Side-chain recognition between a minibinder and HisIE

An arginine projects from a helix of HisIE, a bifunctional enzyme of bacterial histidine biosynthesis, offering a partner both a charged tip and a hydrocarbon stem. An 85-residue minibinder was modelled against the surface around it. All structures and binding outcomes described here were computed, and none was measured.

Target sequence: MTGSNSAADLEEGTALQLDFTKVAKAAEQSPDVIPVAVQDADSKEVILVAYVNEEALQRTIRTRIATFWSTSRRELWIKGETSGNHFEMVEVRVNCEQNSLLYVVRPKGDGICHTKNSQGMARDCYYRRLDLESGILENLNP

Starting binder sequence: GIVWYEIKPGMTPREIANELRSAMFKVSVNFLDLIENLPNAPELEKKAKSLYASHKAAVKKGDLAGAEKIKDEMIALYDEVEAAQ

In silico complex, binder last:
């Protein structure tokens, strides 16, 4: 689905509006990246999916601070750079074909999403659940 | 050392900026960890955040010598606080 009228409707609404063209667009702008799933070491929840190129991975390894590549801005993305609330690396796992990574981290702060709940606290990225029977989104952190 | 700093011949201006930015952020994180439980931690945190902001501005405008000086100031601050403990 496409055609959202506002960012608020996209981020807070109950209608599913996935953009299946996003990966093709990312590949055109940043062809040398692989996906990374990011897992909280304590909760075991996957909190983010992002991308790395070789540069971002090398900086993650050296600093032990999760560092990604922004495919849309074509630049390095150091998580927590403005706030100081970074992802401290615990472990890096590699899948069988070596075309994706798992970063196990300890976040130093609240959430990673720019949206905030009714208490003014930042959310994690996966704050809405798709109801598998109705196809409607339920906000788990309103 | 505490921080890896890899400026190599042939690096582009973007790669150099990214190296400096990443290294300085790590120094800043290490400092915040060092001061976490000190009674004057809020004052030290403010100083560290100011140094980081200044470093970021220097790198953005291409003032690499200024950025290096600010990094040295942060490291010196770290060493002074560590030695006092």
């Amino acid at each position: 689905m496409t055609g959202s009228n506002s960012a608020a409707d996209l981020e807070e609404g109950t209608a599913l509006q996935l953009d299946f063209t996003k990966v093709a667009k990312a590949a055109e702008q940043s062809p040398d990246v692989i996906p990374v799933a990011v897992q909280d070491a304590d909760s075991k929840e996957v909190i983010l999916v992002a991308y790395v190129n070789e540069e971002a991975l090398q900086r993650t390894i050296r600093t032990r601070i999760a560092t990604f590549w922004s495919t849309s801005r074509r630049e390095l993305w150091i998580k927590g750079e403005t706030s100081g609330n970074h992802f401290e690396m615990v472990e890096v796992r590699v899948n069988c074909e070596q075309n994706s990574l798992l970063y196990v981290v300890r976040p130093k702060g609240d959430g990673i999403c720019h949206t905030k709940n009714s208490q003014g606290m930042a959310r994690d990225c996966y704050y809405r659940r798709l109801d598998l029977e109705s196809g409607i989104l339920e906000n788990l952190n309103p | 050392g505490i921080v890896w700093y890899e400026i190599k011949p042939g690096m582009t201006p973007r790669e150099i900026a990214n190296e400096l930015r990443s290294a300085m952020f790590k120094v800043s994180v290490n400092f915040l960890d060092l001061i976490e439980n000190l009674p004057n931690a809020p004052e030290l945190e403010k100083k560290a955040k100011s140094l980081y902001a200044s470093h970021k501005a220097a790198v953005k405008k291409g003032d690499l010598a200024g950025a290096e000086k600010i990094k040295d100031e942060m490291i010196a601050l770290y060493d002074e606080v560590e030695a006092a403990q």

That arginine, target R59, met binder E15, E19 and S22 on the binder's first helix. From the same helix, N18 hydrogen-bonded to target E55, R21 paired with target E81, and F25 lay against target I65, I78, G80, E81 and H86. This design was the first baseline. Each candidate added mutations to the current baseline and was compared with it.

With E6Q and N18D, the binder was predicted to bind far less tightly. No reliable pose emerged. Binder E6, in a loop, had formed a salt bridge with target R62, which glutamine cannot do. Aspartate at 18 would face a like charge on target E55, a plausible liability.

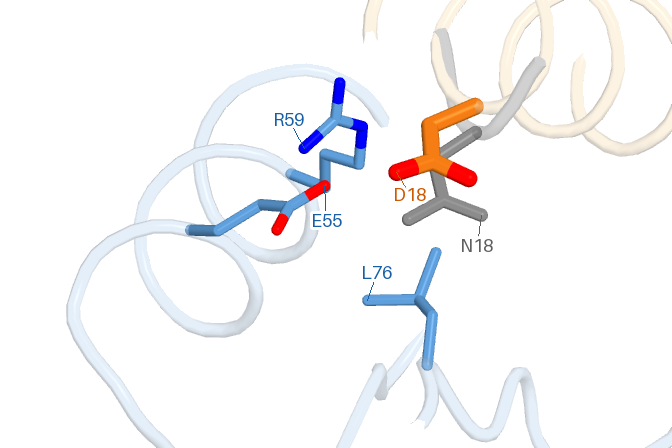
N18D near target E55, R59 and L76, with the old side chain gray, the new one orange and target residues blue. Here and below, any dashes link polar atoms that lie close in one sampled model; a bond that most other predictions lack is treated as absent in the text.

With E15F and N30R, the modelled complex seemed more tightly bound, and this became the baseline. F15 kept the backbone hydrogen bond to target R59 and added packing against R59 and E55. At position 30, previously without a steady contact, the long, positive arginine reached target E88 in a salt bridge. Either could have outweighed the contacts lost by binder S22, K26 and V29.

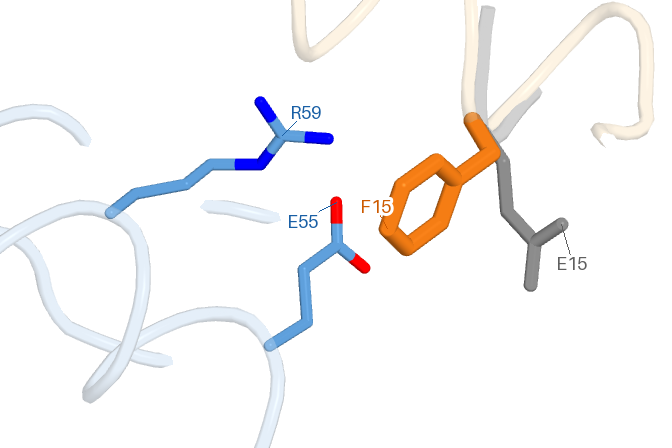
E15F beside target E55 and R59.

Binding was evaluated for Y5Q and F15V, which hurt it greatly in the prediction. The binder could not be placed with confidence. Its loop residue Y5 had only grazed target R62, while valine, short and poorly suited to helices, might not replace F15 against target E55 and R59.

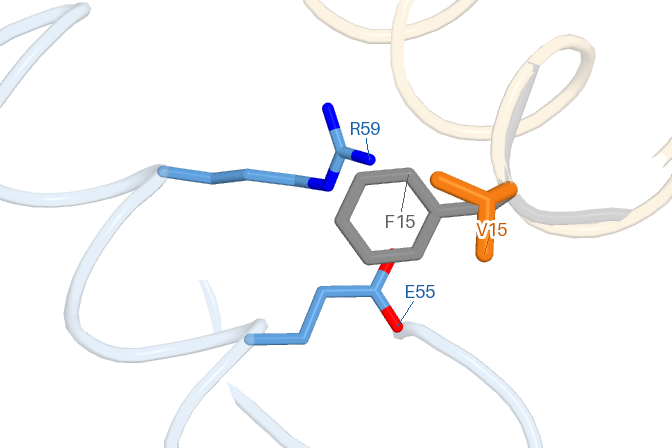
F15V beside target E55 and R59.

For W4Y and N18L, predicted affinity fell sharply. The pose was uncertain. Binder W4 had no steady contact in this baseline, so suspicion fell on leucine, which could pack on target L76 but could not inherit the hydrogen bond from N18 to target E55.

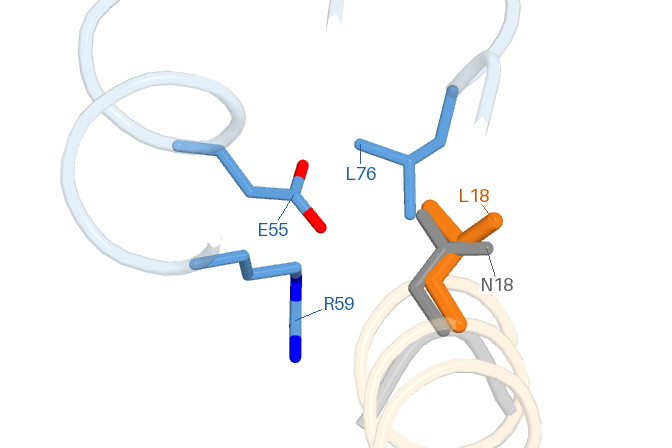
N18L among target E55, R59 and L76.

With F15N and E19M, the binder appeared in the model to bind much less tightly. Its position was unresolved. The mutations removed both the ring lying on target R59 and the carboxylate bridging R59 and R62, and their effects could not be separated.

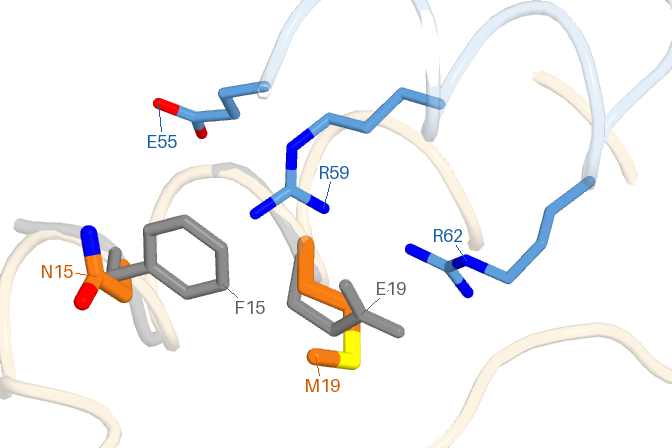
F15N and E19M near target E55, R59 and R62.

With E19I and K26L, the predicted complex seemed far more loosely bound. No dependable arrangement was found. Isoleucine gave up the salt bridges of E19. Binder K26 had packed on target T63 and I65 and hydrogen-bonded to the backbone of R62, and branched leucine may have fitted that space poorly.

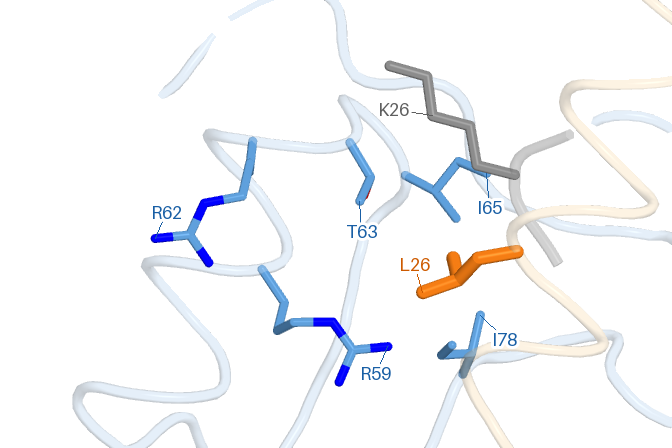
K26L near target R62, T63 and I65.

Evaluation of S22F and R30D predicted great harm to binding. The model settled on no pose. Binder S22 had lightly touched target R59, T63, L76 and I78, where a ring might be crowded, and aspartate replaced the partner of target E88 with a like charge.

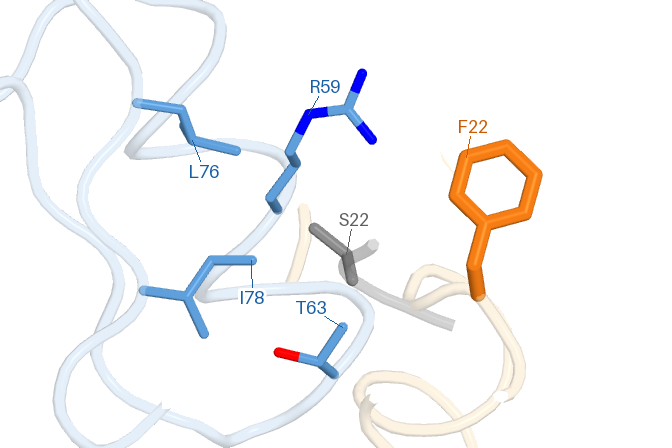
S22F among target R59, T63, L76 and I78.

For F15E and K26A, predicted affinity rose, and both were carried forward. The restored E15 kept only the backbone hydrogen bond to target R59. A26 still packed on target T63 but gave up the other contacts of lysine, while binder S22 and V29 regained their packing on target R59 and I65. A smaller residue may have let the helix settle closer, and the ring at 15 was evidently dispensable.

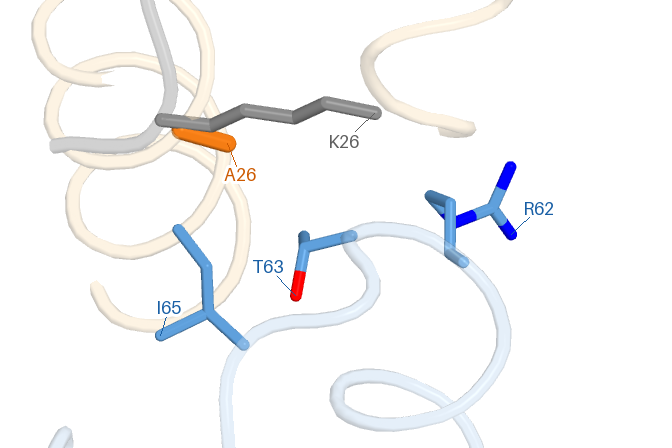
K26A near target R62, T63 and I65.

With E6A and E19Q, the binder was expected to bind far less tightly. No convincing pose remained. Two binder carboxylates had been neutralized, removing the salt bridges they made with target R59 and R62.

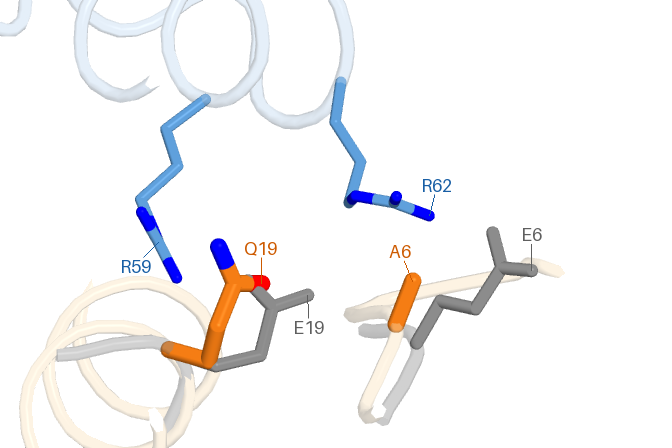
E19Q and E6A near target R59 and R62.

With E19L and K71L, the computed complex seemed more tightly bound, and it became the baseline. L19 packed on target R59 without the former salt bridges, and the bridge from binder E6 to target R62 also vanished. Those ion pairs were therefore not essential, perhaps because leucine suited the arginine's stem. Position 71, in the third helix, made no steady contact before or after, so the contacts did not explain any contribution from it.

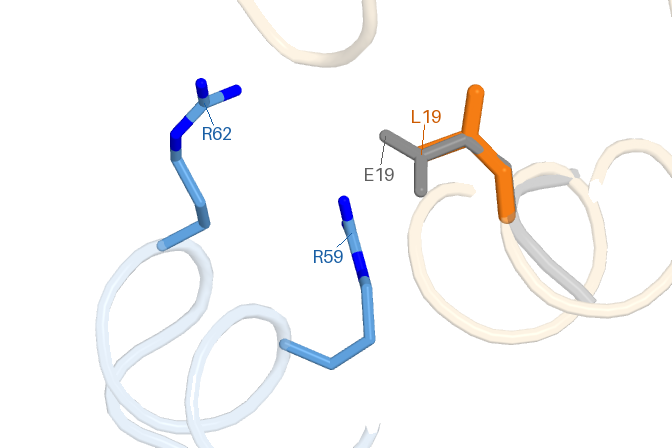
E19L beside target R59 and R62.

When E15D and L19W were evaluated, they greatly hurt predicted binding. Binder E15 had only brushed target E55, but D15 put its negative charge close to it. W19, despite its size, scarcely reached target R59, where leucine had packed. Repulsion and lost packing probably both mattered.

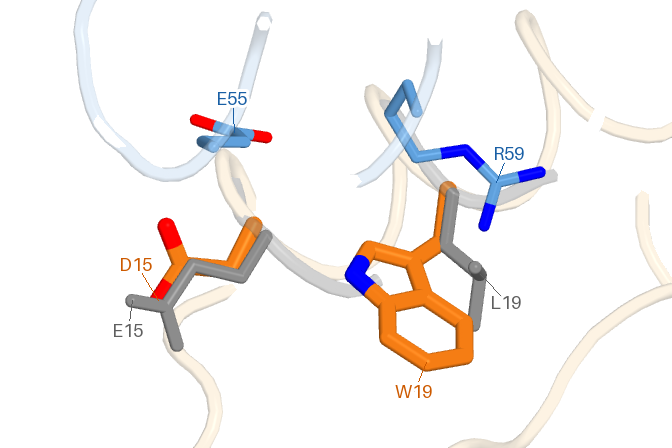
L19W and E15D near target E55 and R59.

For F25V and Y52F, predicted affinity went down. Valine retained target I78 and E81 but lost I65, G80 and H86, apparently too small to span the patch. On the binder's second helix, F52 packed on target E81 but lacked the hydroxyl with which tyrosine could hydrogen-bond to its backbone.

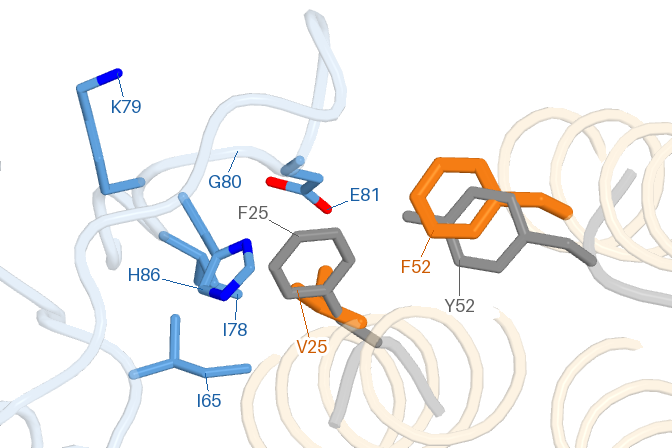
F25V and Y52F near target I65, I78, G80, E81 and H86.

With S22D and A26L, the modelled binder appeared to bind much less tightly. Its placement was unreliable. Binder S22 had packed on and hydrogen-bonded to target R59. Although aspartate could complement that charge, both replacements added bulk, which may have crowded R59 and target T63.

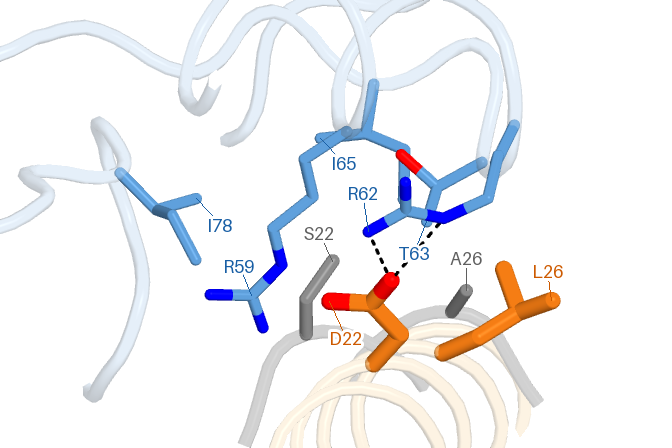
S22D and A26L near target R59, R62, T63 and I65.

With L19Q and K56R, the complex seemed far more loosely bound in the prediction. The pose was again undefined. Glutamine put a polar amide where leucine had packed on target R59. Binder K56, in the second helix, had only skimmed target E81 and T82, so its contacts offered little explanation.

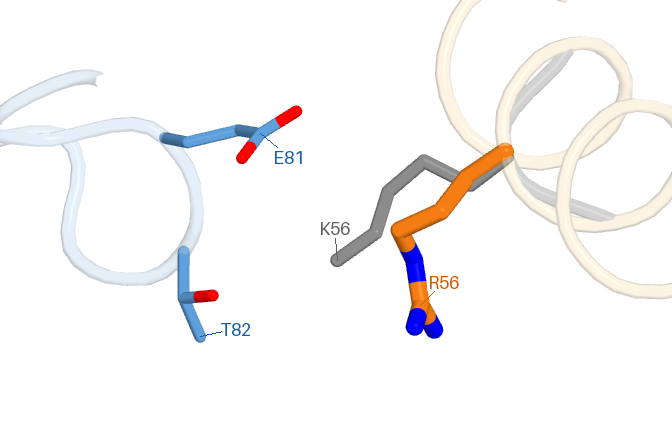
K56R near target E81 and T82.

Binding was evaluated for F25L and R30K, which were predicted to hurt it severely. No trustworthy pose resulted. Both mutations were conservative, yet leucine lacks the broad face of F25, and lysine might not both pair with target E88 and hydrogen-bond to the backbone of target T63, as R30 did in this baseline.

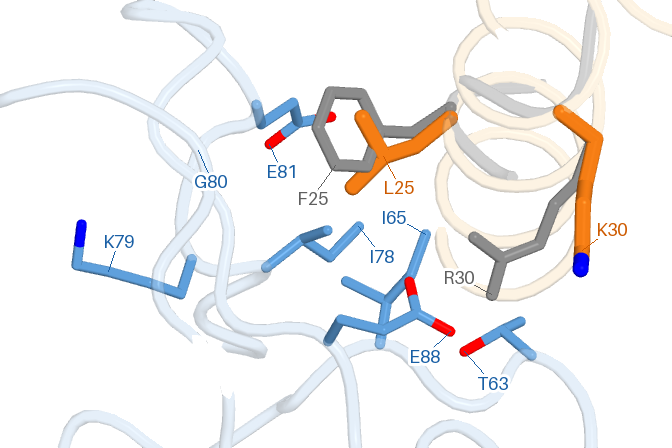
F25L and R30K near target T63, I65, I78, E81 and E88.

For R21Y and R30N, computed affinity dropped steeply. The binder had no well-defined position. R21 had hydrogen-bonded to the backbone of target L76, packed on I78 and paired with E81. Removing it along with R30 probably left target E81 and E88 without their positive partners.

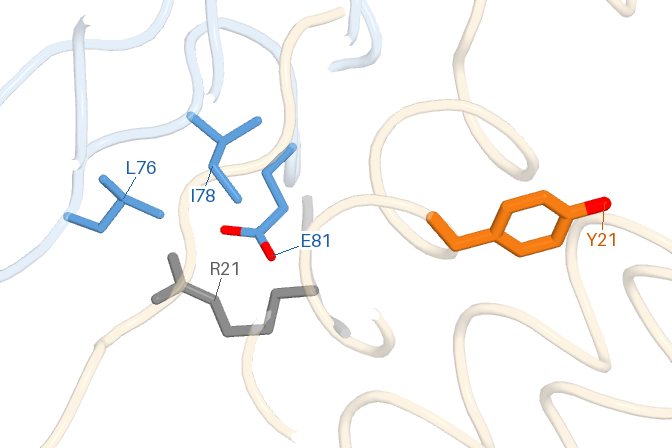
R21Y near target L76, I78 and E81.

The best design overall was the baseline carrying E19L, K26A, N30R and K71L. It had a confidently modelled interface and was predicted to bind far better than the start.

Final binder sequence: GIVWYEIKPGMTPREIANLLRSAMFAVSVRFLDLIENLPNAPELEKKAKSLYASHKAAVKKGDLAGAEKILDEMIALYDEVEAAQ

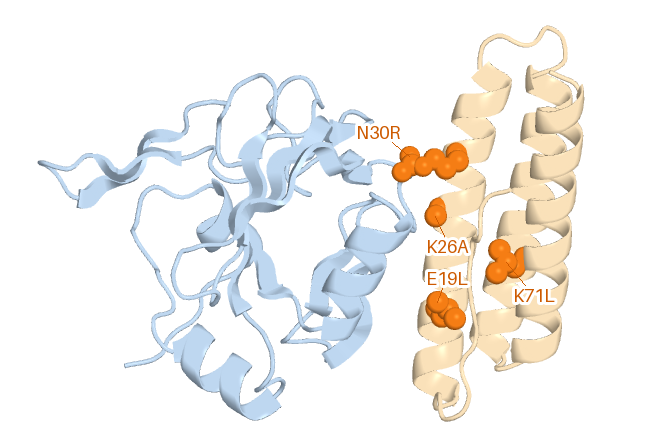
The final complex, with the target pale blue, the binder pale orange and side chains that differ from the start as orange spheres.

Because mutations came in pairs, preferences at single positions remain inferences. The predictions favored a first helix with aromatic F25 across target I65, I78 and H86, supported by V29, and with arginines at 21 and 30 facing target E81 and E88. They favored neutral, polar N18 at target E55, leucine at 19 against target R59, and small residues at 22 and 26 beside target R59 and T63. From the second helix, Y52 supplied a hydrogen bond to the backbone of target E81.

The predictions disfavored aspartate near target E55 or E88, added bulk at 22, leucine at 26, smaller side chains at 25 and replacement of either arginine. At 19, hydrophobicity alone did not appear sufficient: candidates bearing methionine, isoleucine or tryptophan, like those bearing glutamine, were all expected to bind far more weakly.